The target is a Mycobacteriaceae (S)-ureidoglycine aminohydrolase cupin domain-containing protein.

Target sequence: MTNRPIEVCQGQGPELLDATIDPDWILEGTPKSRSSWWCGSADRMANHYVWDCTAGRFRWYFDRDETVYVIEGEVEVSGEGVPPTWLRAGDAALFRAGTWSTWHVPQYVRKHAIIRRGLPAPLRLLVECARRAKQLIGSRG

Starting minibinder sequence: SRKEQLEAFIESVDIALQLYIAYIKIDTESFNPSEEEKAEMKRLMDMYDAEVAYSFDLLRALLQ

Computed backbone of the complex, before any changes:
Amino acid sequence: MTNRPIEVCQGQGPELLDATIDPDWILEGTPKSRSSWWCGSADRMANHYVWDCTAGRFRWYFDRDETVYVIEGEVEVSGEGVPPTWLRAGDAALFRAGTWSTWHVPQYVRKHAIIRRGLPAPLRLLVECARRAKQLIGSRG
Amino acid sequence: SRKEQLEAFIESVDIALQLYIAYIKIDTESFNPSEEEKAEMKRLMDMYDAEVAYSFDLLRALLQ
């Protein structure tokens, strides 16, 4: 493991790379988005991105929980049971795994995102069993 | 011995975990993975699946 003890994303952020929005998700305009992964936990269960996007309206499916902090600009978001809500610089939101949202970017938005993953269920069970096995060896020894 | 069986199980689970982490690193860091990266992801996942199955075999033996 060669990660630095502190990873810093300065205010200007990392260089962003083109990140195409699924064309089937676009509702209005020609929104163009960019993204960059800039760090993650050692086990990659938490991954940190900066993302931006130009004017448009689109849907987005969240395969994983995504925490968003808006850095610059604004976006209006909505979802099932959630009325349209504006997010502006300084605002945060959690987008829950397994749900759709609708995004309306009137001009521009830039955000930090944290996307969390878990271990697959079989591996999670094995890891717990291995933890207990280590305790058995320690107590015998 | 029982200790050796426990140690083999622990090692196998660690190998499975490291294979999964290696897969995730490519999946999260490579925005548009190359054909080489896709092939490596498949290789890692195949090895991971095999190691998980082996870990469960070792666990079942421990529980007898």
């Amino acid at each position: 493991m060669t990660n630095r003890p502190i990873e810093v994303c300065q205010g200007q952020g990392p260089e962003l790379l083109d990140a195409t929005i699924d064309p089937d998700w676009i509702l209005e305009g020609t929104p163009k988005s960019r993204s960059s992964w800039w760090c993650g936990s050692a086990d990659r269960m938490a991954n940190h991105y900066v993302w931006d996007c130009t004017a448009g309206r689109f849907r987005w499916y969240f395969d994983r929980d995504e925490t968003v902090y808006v850095i610059e600009g604004e976006v209006e978001v909505s979802g099932e049971g959630v009325p349209p809500t504006w997010l502006r610089a300084g605002d945060a939101a959690l987008f829950r795994a397994g749900t759709w949202s609708t995004w309306h970017v009137p001009q521009y938005v830039r955000k930090h995102a944290i996307i969390r993953r878990g271990l697959p269920a079989p591996l999670r069970l094995l890891v717990e069993c291995a933890r207990r096995a280590k305790q058995l060896i320690g107590s015998r020894g | 011995s029982r200790k050796e069986q426990l140690e083999a199980f622990i090692e196998s689970v660690d190998i499975a975990l490291q294979l999964y982490i290696a897969y995730i690193k490519i999946d999260t860091e490579s925005f548009n993975p190359s054909e080489e990266e896709k092939a490596e992801m498949k290789r890692l996942m195949d090895m991971y699946d095999a190691e998980v199955a082996y870990s469960f075999d070792l666990l079942r033996a421990l529980l007898q």

All structures, and every gain, loss or retention of binding, were computed rather than measured.

## Mutant 1

The first mutant, I10W+V13W, was predicted to bind more loosely than the starting design, which remained the reference. Both substitutions lay on binder helix 1. Ile10 had rested against target Ala133 and Lys134, whereas Trp10 lay against Val127 and Ala130. Trp13 left Ala130 and hydrogen-bonded to the target's Leu123 backbone. Binder Leu6 and Phe9 also lost contacts, suggesting that the paired indoles were too bulky for this helix-to-helix fit.

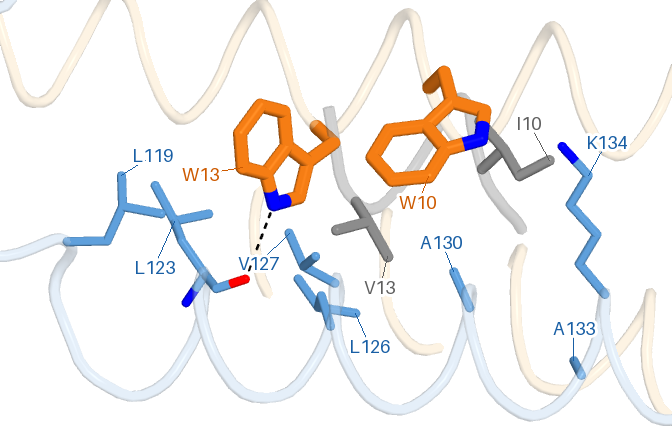
I10W+V13W near target Leu123, Val127, Ala130 and Lys134, with old side chains gray, new ones orange and target residues blue. Throughout, dashed lines are the polar contacts of just the one model drawn; the text goes by what most predictions agree on, which may be fewer bonds.

## Mutant 2

With L17M+E29D+F56Y, the modelled complex was likely looser than the reference. Binder Met17 reached beyond target Leu119 to Leu123 and Val127, and Tyr56, on helix 2, added a hydrogen bond to the target's Pro122 backbone. However, binder Glu29 had leaned on target Trp37 and paired with Arg44; the shorter Asp29 lost the salt bridge and only grazed the ring. That may have outweighed the gains.

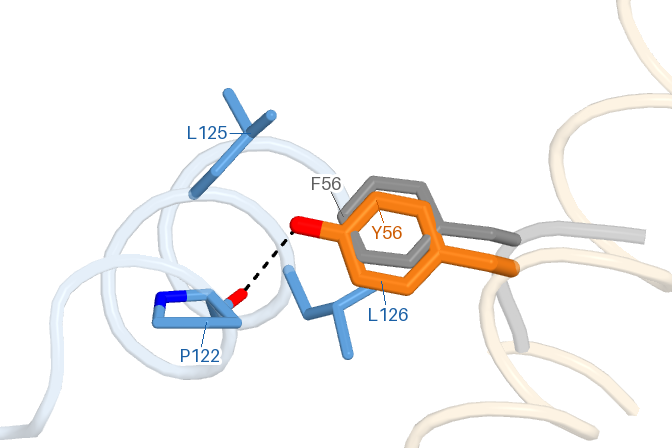
F56Y beside target Pro122, Leu125 and Leu126.

## Mutant 3

Modelling suggested that, upon I10Q+I24L+E29I, the binder gained affinity, and this mutant became the reference. Gln10 traded packing against target Ala133 and Lys134 for a hydrogen bond to the Ala130 backbone. Leu24 kept target Arg44 but not Arg117, and Ile29 kept Trp37 without the salt bridge. Binder Thr28 also acquired a hydrogen bond to target Asn47. The new polar contacts may have paid for the losses, though no single substitution could be credited.

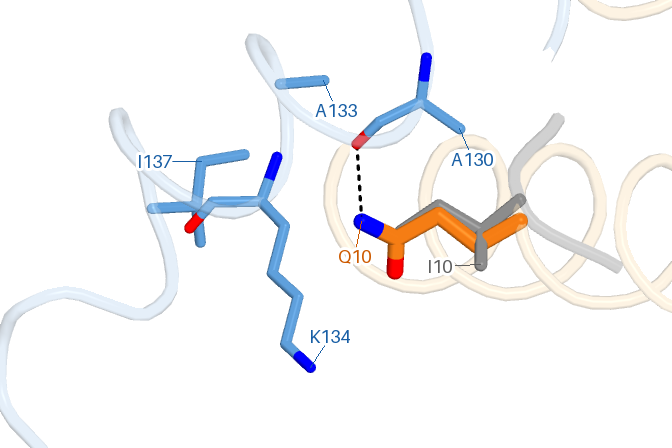
I10Q with target Ala130, Ala133, Lys134 and Ile137.

## Mutant 4

K25D+F56V seemed, in the prediction, to hurt binding. Lys25 had merely lain against target Arg44, and Asp25 formed a salt bridge with it. But where Phe56 had covered target Pro122, Leu125 and Leu126, valine reached only Leu126, and binder Thr28 lost its hydrogen bond to Asn47. Better charge pairing apparently could not make up for these losses.

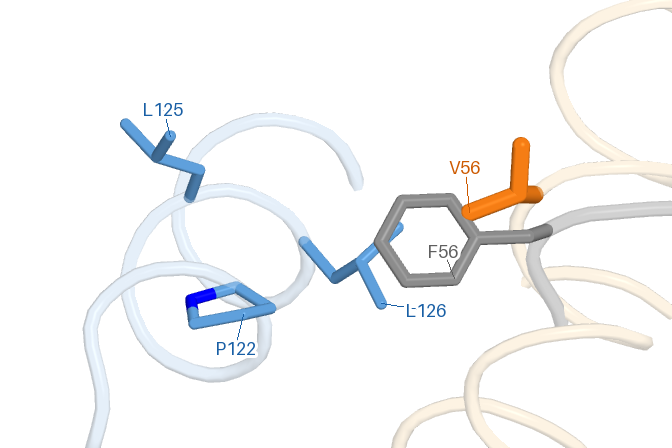
F56V beside target Pro122, Leu125 and Leu126.

## Mutant 5

Next came Q10I+L24A, and the result was a looser predicted binder than the reference. Ile10 returned to target Ala133 and Lys134 at the expense of glutamine's hydrogen bond, while Ala24 touched Arg117 instead of Arg44. Binder Tyr20 gained a hydrogen bond to Arg117, but Thr28 lost those to target Asn47 and Tyr49. Poorer anchoring at the end of helix 1 was a plausible cause.

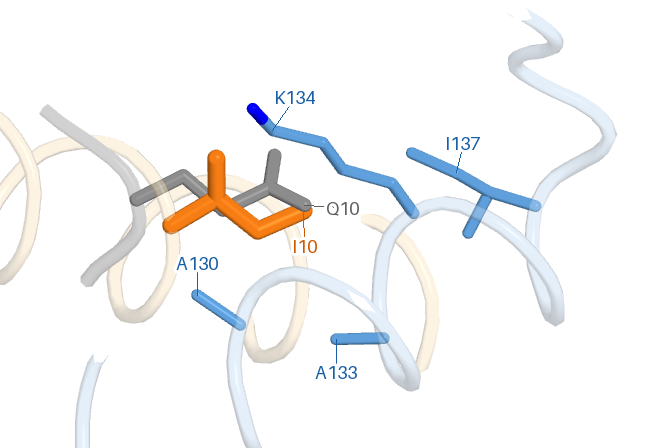
Q10I with target Ala130, Ala133, Lys134 and Ile137.

## Mutant 6

The complex bearing I29E+F31I was predicted to be tighter than the reference, and both substitutions were carried forward. Glu29 recovered the salt bridge to target Arg44 while staying against Trp37. In the binder's loop, Phe31 had contacted only target Ala19; Ile31 also reached target Leu17, Ser35, Ser36 and Tyr49. Next door, binder Asn32 hydrogen-bonded to the target's Asp18 backbone. The branched side chain seemed to fit better between the target's loop and strands, although the restored charge may have contributed too.

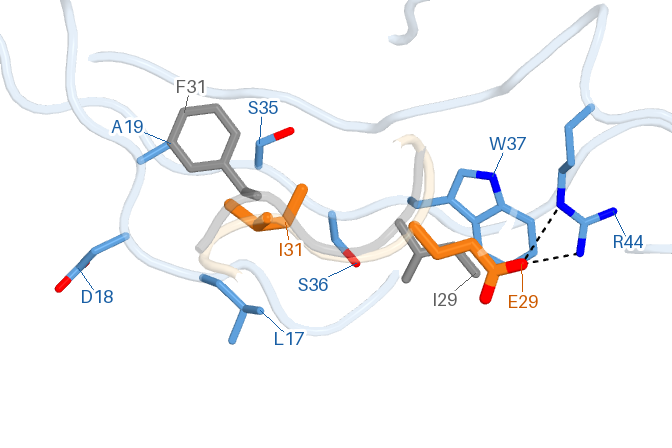
I29E+F31I among target Leu17, Ala19, Ser35, Ser36, Trp37 and Arg44.

## Mutant 7

Upon F9L+E29K+L59I, modelling suggested a loss of affinity. Phe9 had spanned target Leu126, Cys129 and Ala130, whereas Leu9 found no lasting partner. Lys29 still touched target Trp37 but replaced the salt bridge with a like charge near Arg44, and binder Ile31 withdrew from target Leu17, Ser36 and Tyr49. Ile59 kept leucine's contact with Cys129, making the other substitutions the likelier causes.

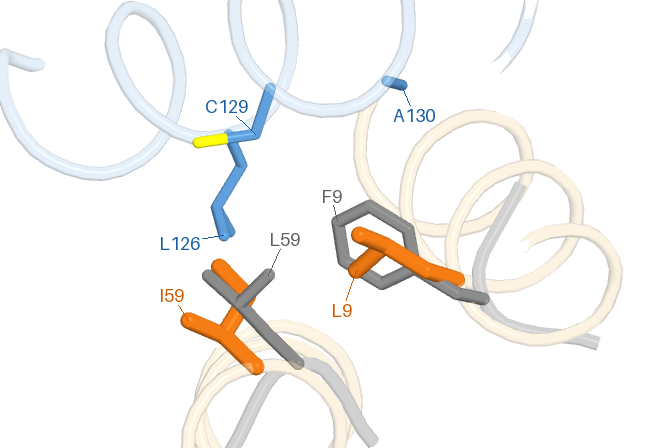
F9L+L59I around target Leu126, Cys129 and Ala130.

## Mutant 8

Y20L+F56V appeared to hurt predicted binding severely. Tyr20 had lain across target Leu119, Pro120 and Leu123, and Leu20 gave up Leu119. Val56 again lost target Pro122 and Leu125, and binder Val52 came away from Leu126. Removing a ring from each helix probably left this hydrophobic stretch poorly covered.

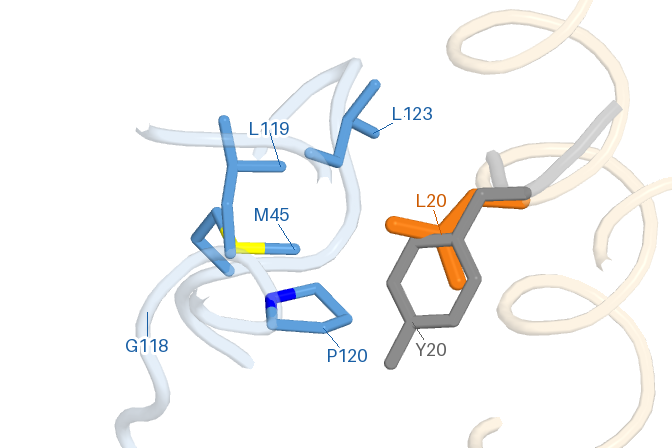
Y20L near target Leu119, Pro120 and Leu123.

## Mutant 9

Y20V+L24F+E29V gave a binder computed to be far looser than the reference. Val20, like Leu20, fell short of target Leu119. Phe24 had the same partners as leucine, target Arg44 and Arg117, and Val29 kept Trp37 but could form no salt bridge. Binder Thr28 also lost its hydrogen bond to Asn47, and Ile31 left target Ser36 and Tyr49. This large drop shared the removal of Tyr20 with the previous one, implicating that ring without isolating it.

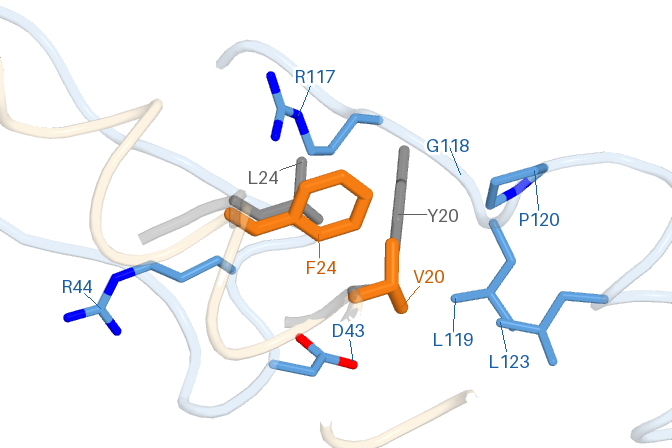
Y20V+L24F with target Arg44, Arg117, Leu119, Pro120 and Leu123.

## Mutant 10

With I21Y+T28E, the predicted complex was probably looser than the reference. Ile21 had touched target Asp43, whereas Tyr21 lay against Arg44. Glu28 gained a salt bridge to target Arg117 and a further hydrogen bond to Tyr49, but lacked threonine's hydrogen bond to Asn47. The site may prefer a short hydroxyl side chain to a carboxylate, which is costly to desolvate, but the contacts did not settle the cause.

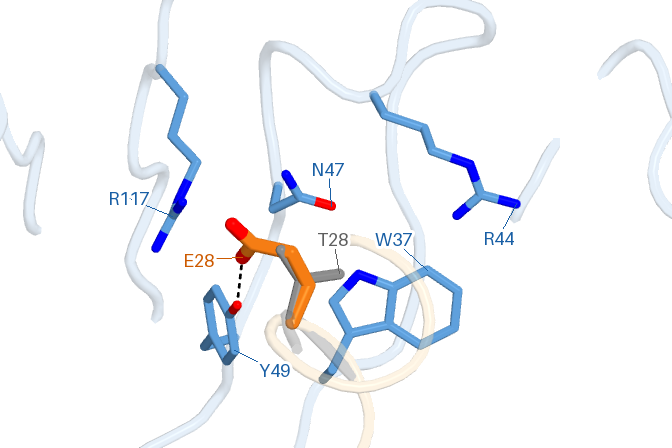
T28E among target Asn47, Tyr49 and Arg117.

## Mutant 11

Modelling indicated that F9Y+A16L+L24W cost the binder a great deal of affinity. Tyr9 kept phenylalanine's packing and added a hydrogen bond to the target's Leu126 backbone, and Leu16 settled against Leu123, which alanine had only brushed. Trp24, however, kept target Arg117 without Arg44. Binder Val13 left Ala130, and Thr28 lost its hydrogen bonds to target Asn47 and Tyr49. Losses so far apart suggested that the added bulk had unseated helix 1.

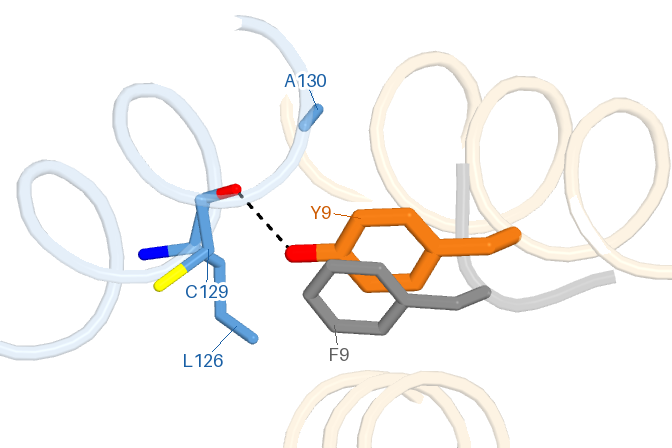
F9Y beside target Leu126, Cys129 and Ala130.

## Mutant 12

L6M+I31V+Y48H looked neutral for predicted binding, and the reference was kept. Met6 contacted target Ala133 instead of Ile137, and His48 rested on Leu123 as tyrosine had. Val31 retained target Leu17 and Ala19 but not Ser35, Ser36 or Tyr49. A smaller branched residue thus seemed adequate in the loop, even without isoleucine's full reach.

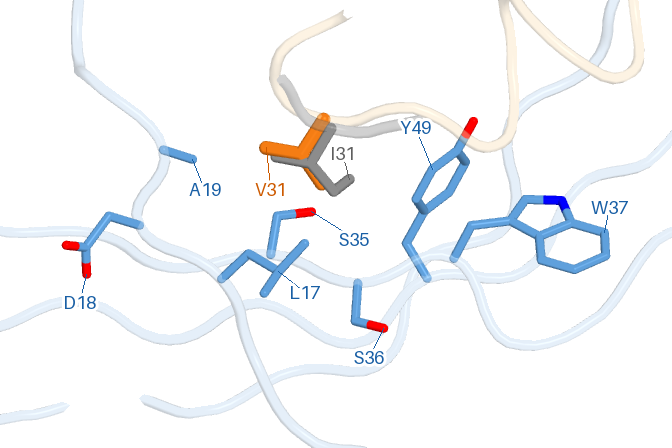
I31V among target Leu17, Ala19, Ser35, Ser36 and Tyr49.

## Mutant 13

Q10I+T28S produced a binder predicted to be about as tight as the reference, and was not carried forward. In the reference, Gln10 only skimmed the target helix; Ile10 packed against Ala133 and Lys134. Ser28 gave up threonine's packing on target Asn47, but preserved the hydrogen bonds to Asn47 and Tyr49 and added one to Arg117. Glutamine at position 10 therefore appeared dispensable, at least alongside Ser28.

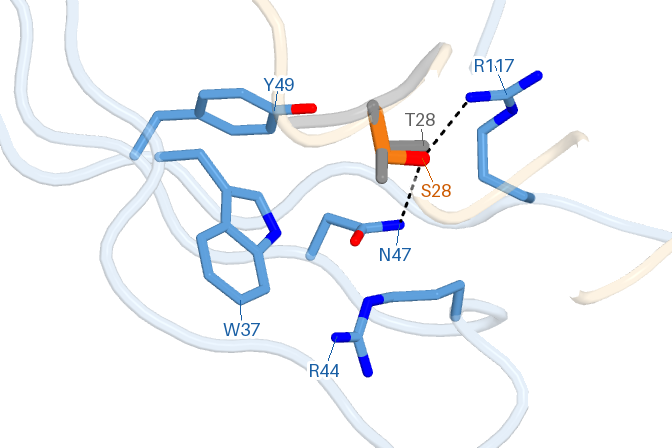
T28S among target Asn47, Tyr49 and Arg117.

## Mutant 14

The modelled complex with L24A+T28S was likely no different in strength from the reference, which stayed in place. Ala24 lost leucine's contact with target Arg44 but kept Arg117, to which binder Tyr20 and Ser28 now hydrogen-bonded. Position 28 held its bonds to target Asn47 and Tyr49. Those had broken in Q10I+L24A, which may explain why alanine was tolerated here.

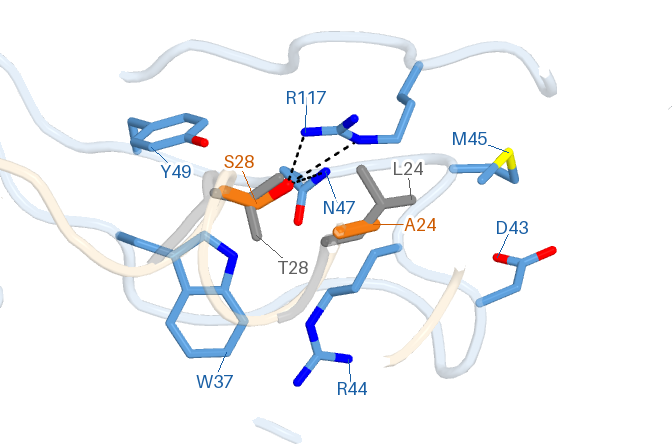
L24A+T28S with target Arg44, Asn47, Tyr49 and Arg117.

## Mutant 15

Upon L24A+T28S+I31V, modelling suggested that the binder retained its affinity, and the reference was unchanged. Ala24 again let go of target Arg44, while Ser28 bonded to Asn47, Tyr49 and Arg117. Val31 kept target Leu17, Ala19 and Ser35 but lost Ser36 and Tyr49. This end of the binder apparently tolerated several smaller side chains at once with its polar contacts intact.

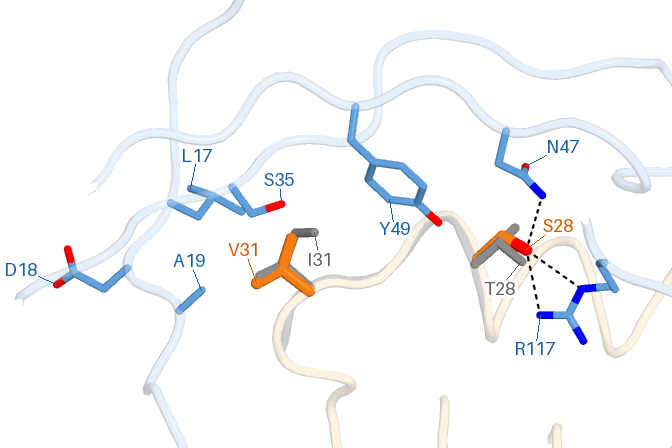
T28S+I31V near target Leu17, Ala19, Ser35, Asn47, Tyr49 and Arg117.

## Mutant 16

D27Y+T28N seemed to weaken predicted binding. Asp27 had formed a salt bridge with target Arg117, against which Tyr27 could only pack. Asn28 preserved threonine's contacts and added a hydrogen bond to the target's Arg44 backbone, while binder Ile21 lost Asp43. The missing charge pair was the most plausible cause, though the substitutions were not tested apart.

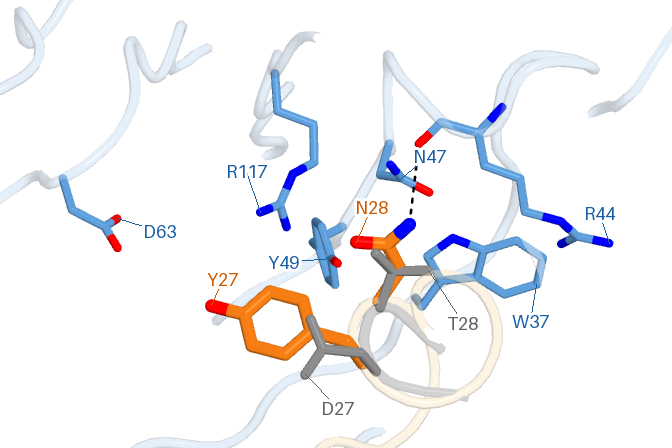
D27Y+T28N with target Arg44, Asn47, Tyr49 and Arg117.

## What the predictions favored

The best design overall was mutant 6, which differed from the start by I10Q+I24L+F31I, position 29 having returned to glutamate. It was predicted to bind far better than the start, and its interface was modelled with confidence.

Final sequence: SRKEQLEAFQESVDIALQLYIAYLKIDTESINPSEEEKAEMKRLMDMYDAEVAYSFDLLRALLQ

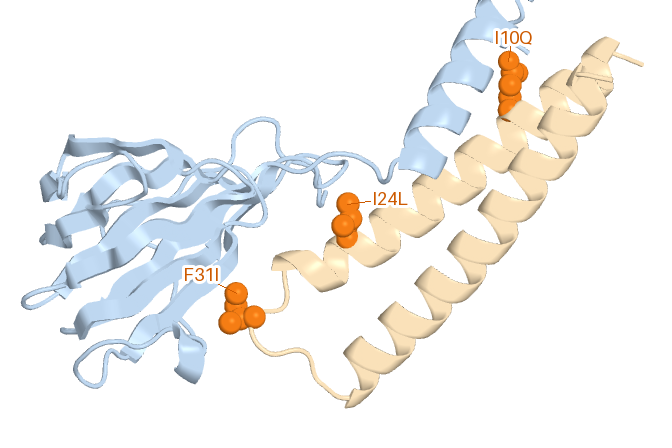
The whole final complex, with the target pale blue, the binder pale orange and the side chains of I10Q+I24L+F31I as orange spheres.

Along the target's largely hydrophobic stretch from Leu119 to Ala130, the predictions favored aromatic rings at binder Phe9, Tyr20 and Phe56. Every mutant that made one of them aliphatic fared worse, with large drops when Tyr20 went. Mutants with tyrosine at 9 or 56 also fell behind, despite extra hydrogen bonds. Because substitutions always came in groups, these assignments remain inferences.

At the polar end of the site, the models favored acidic binder residues facing the target's arginines: Asp27 for Arg117, and Glu29, long enough to reach both Trp37 and Arg44. They also favored threonine or serine at 28, hydrogen-bonded to target Asn47 and, through the backbone, Tyr49, and isoleucine or valine at 31, against target Leu17 and Ala19.

Binder positions 6 and 48 accepted the replacements tried, as did 10 for isoleucine and 24 for alanine when Ser28 was present. The predictions argued against shortening or reversing the acid at 29, and against crowding helix 1 with large aromatics at 10, 13, 21 or 24, where modest side chains seemed to leave the neighbouring contacts better seated.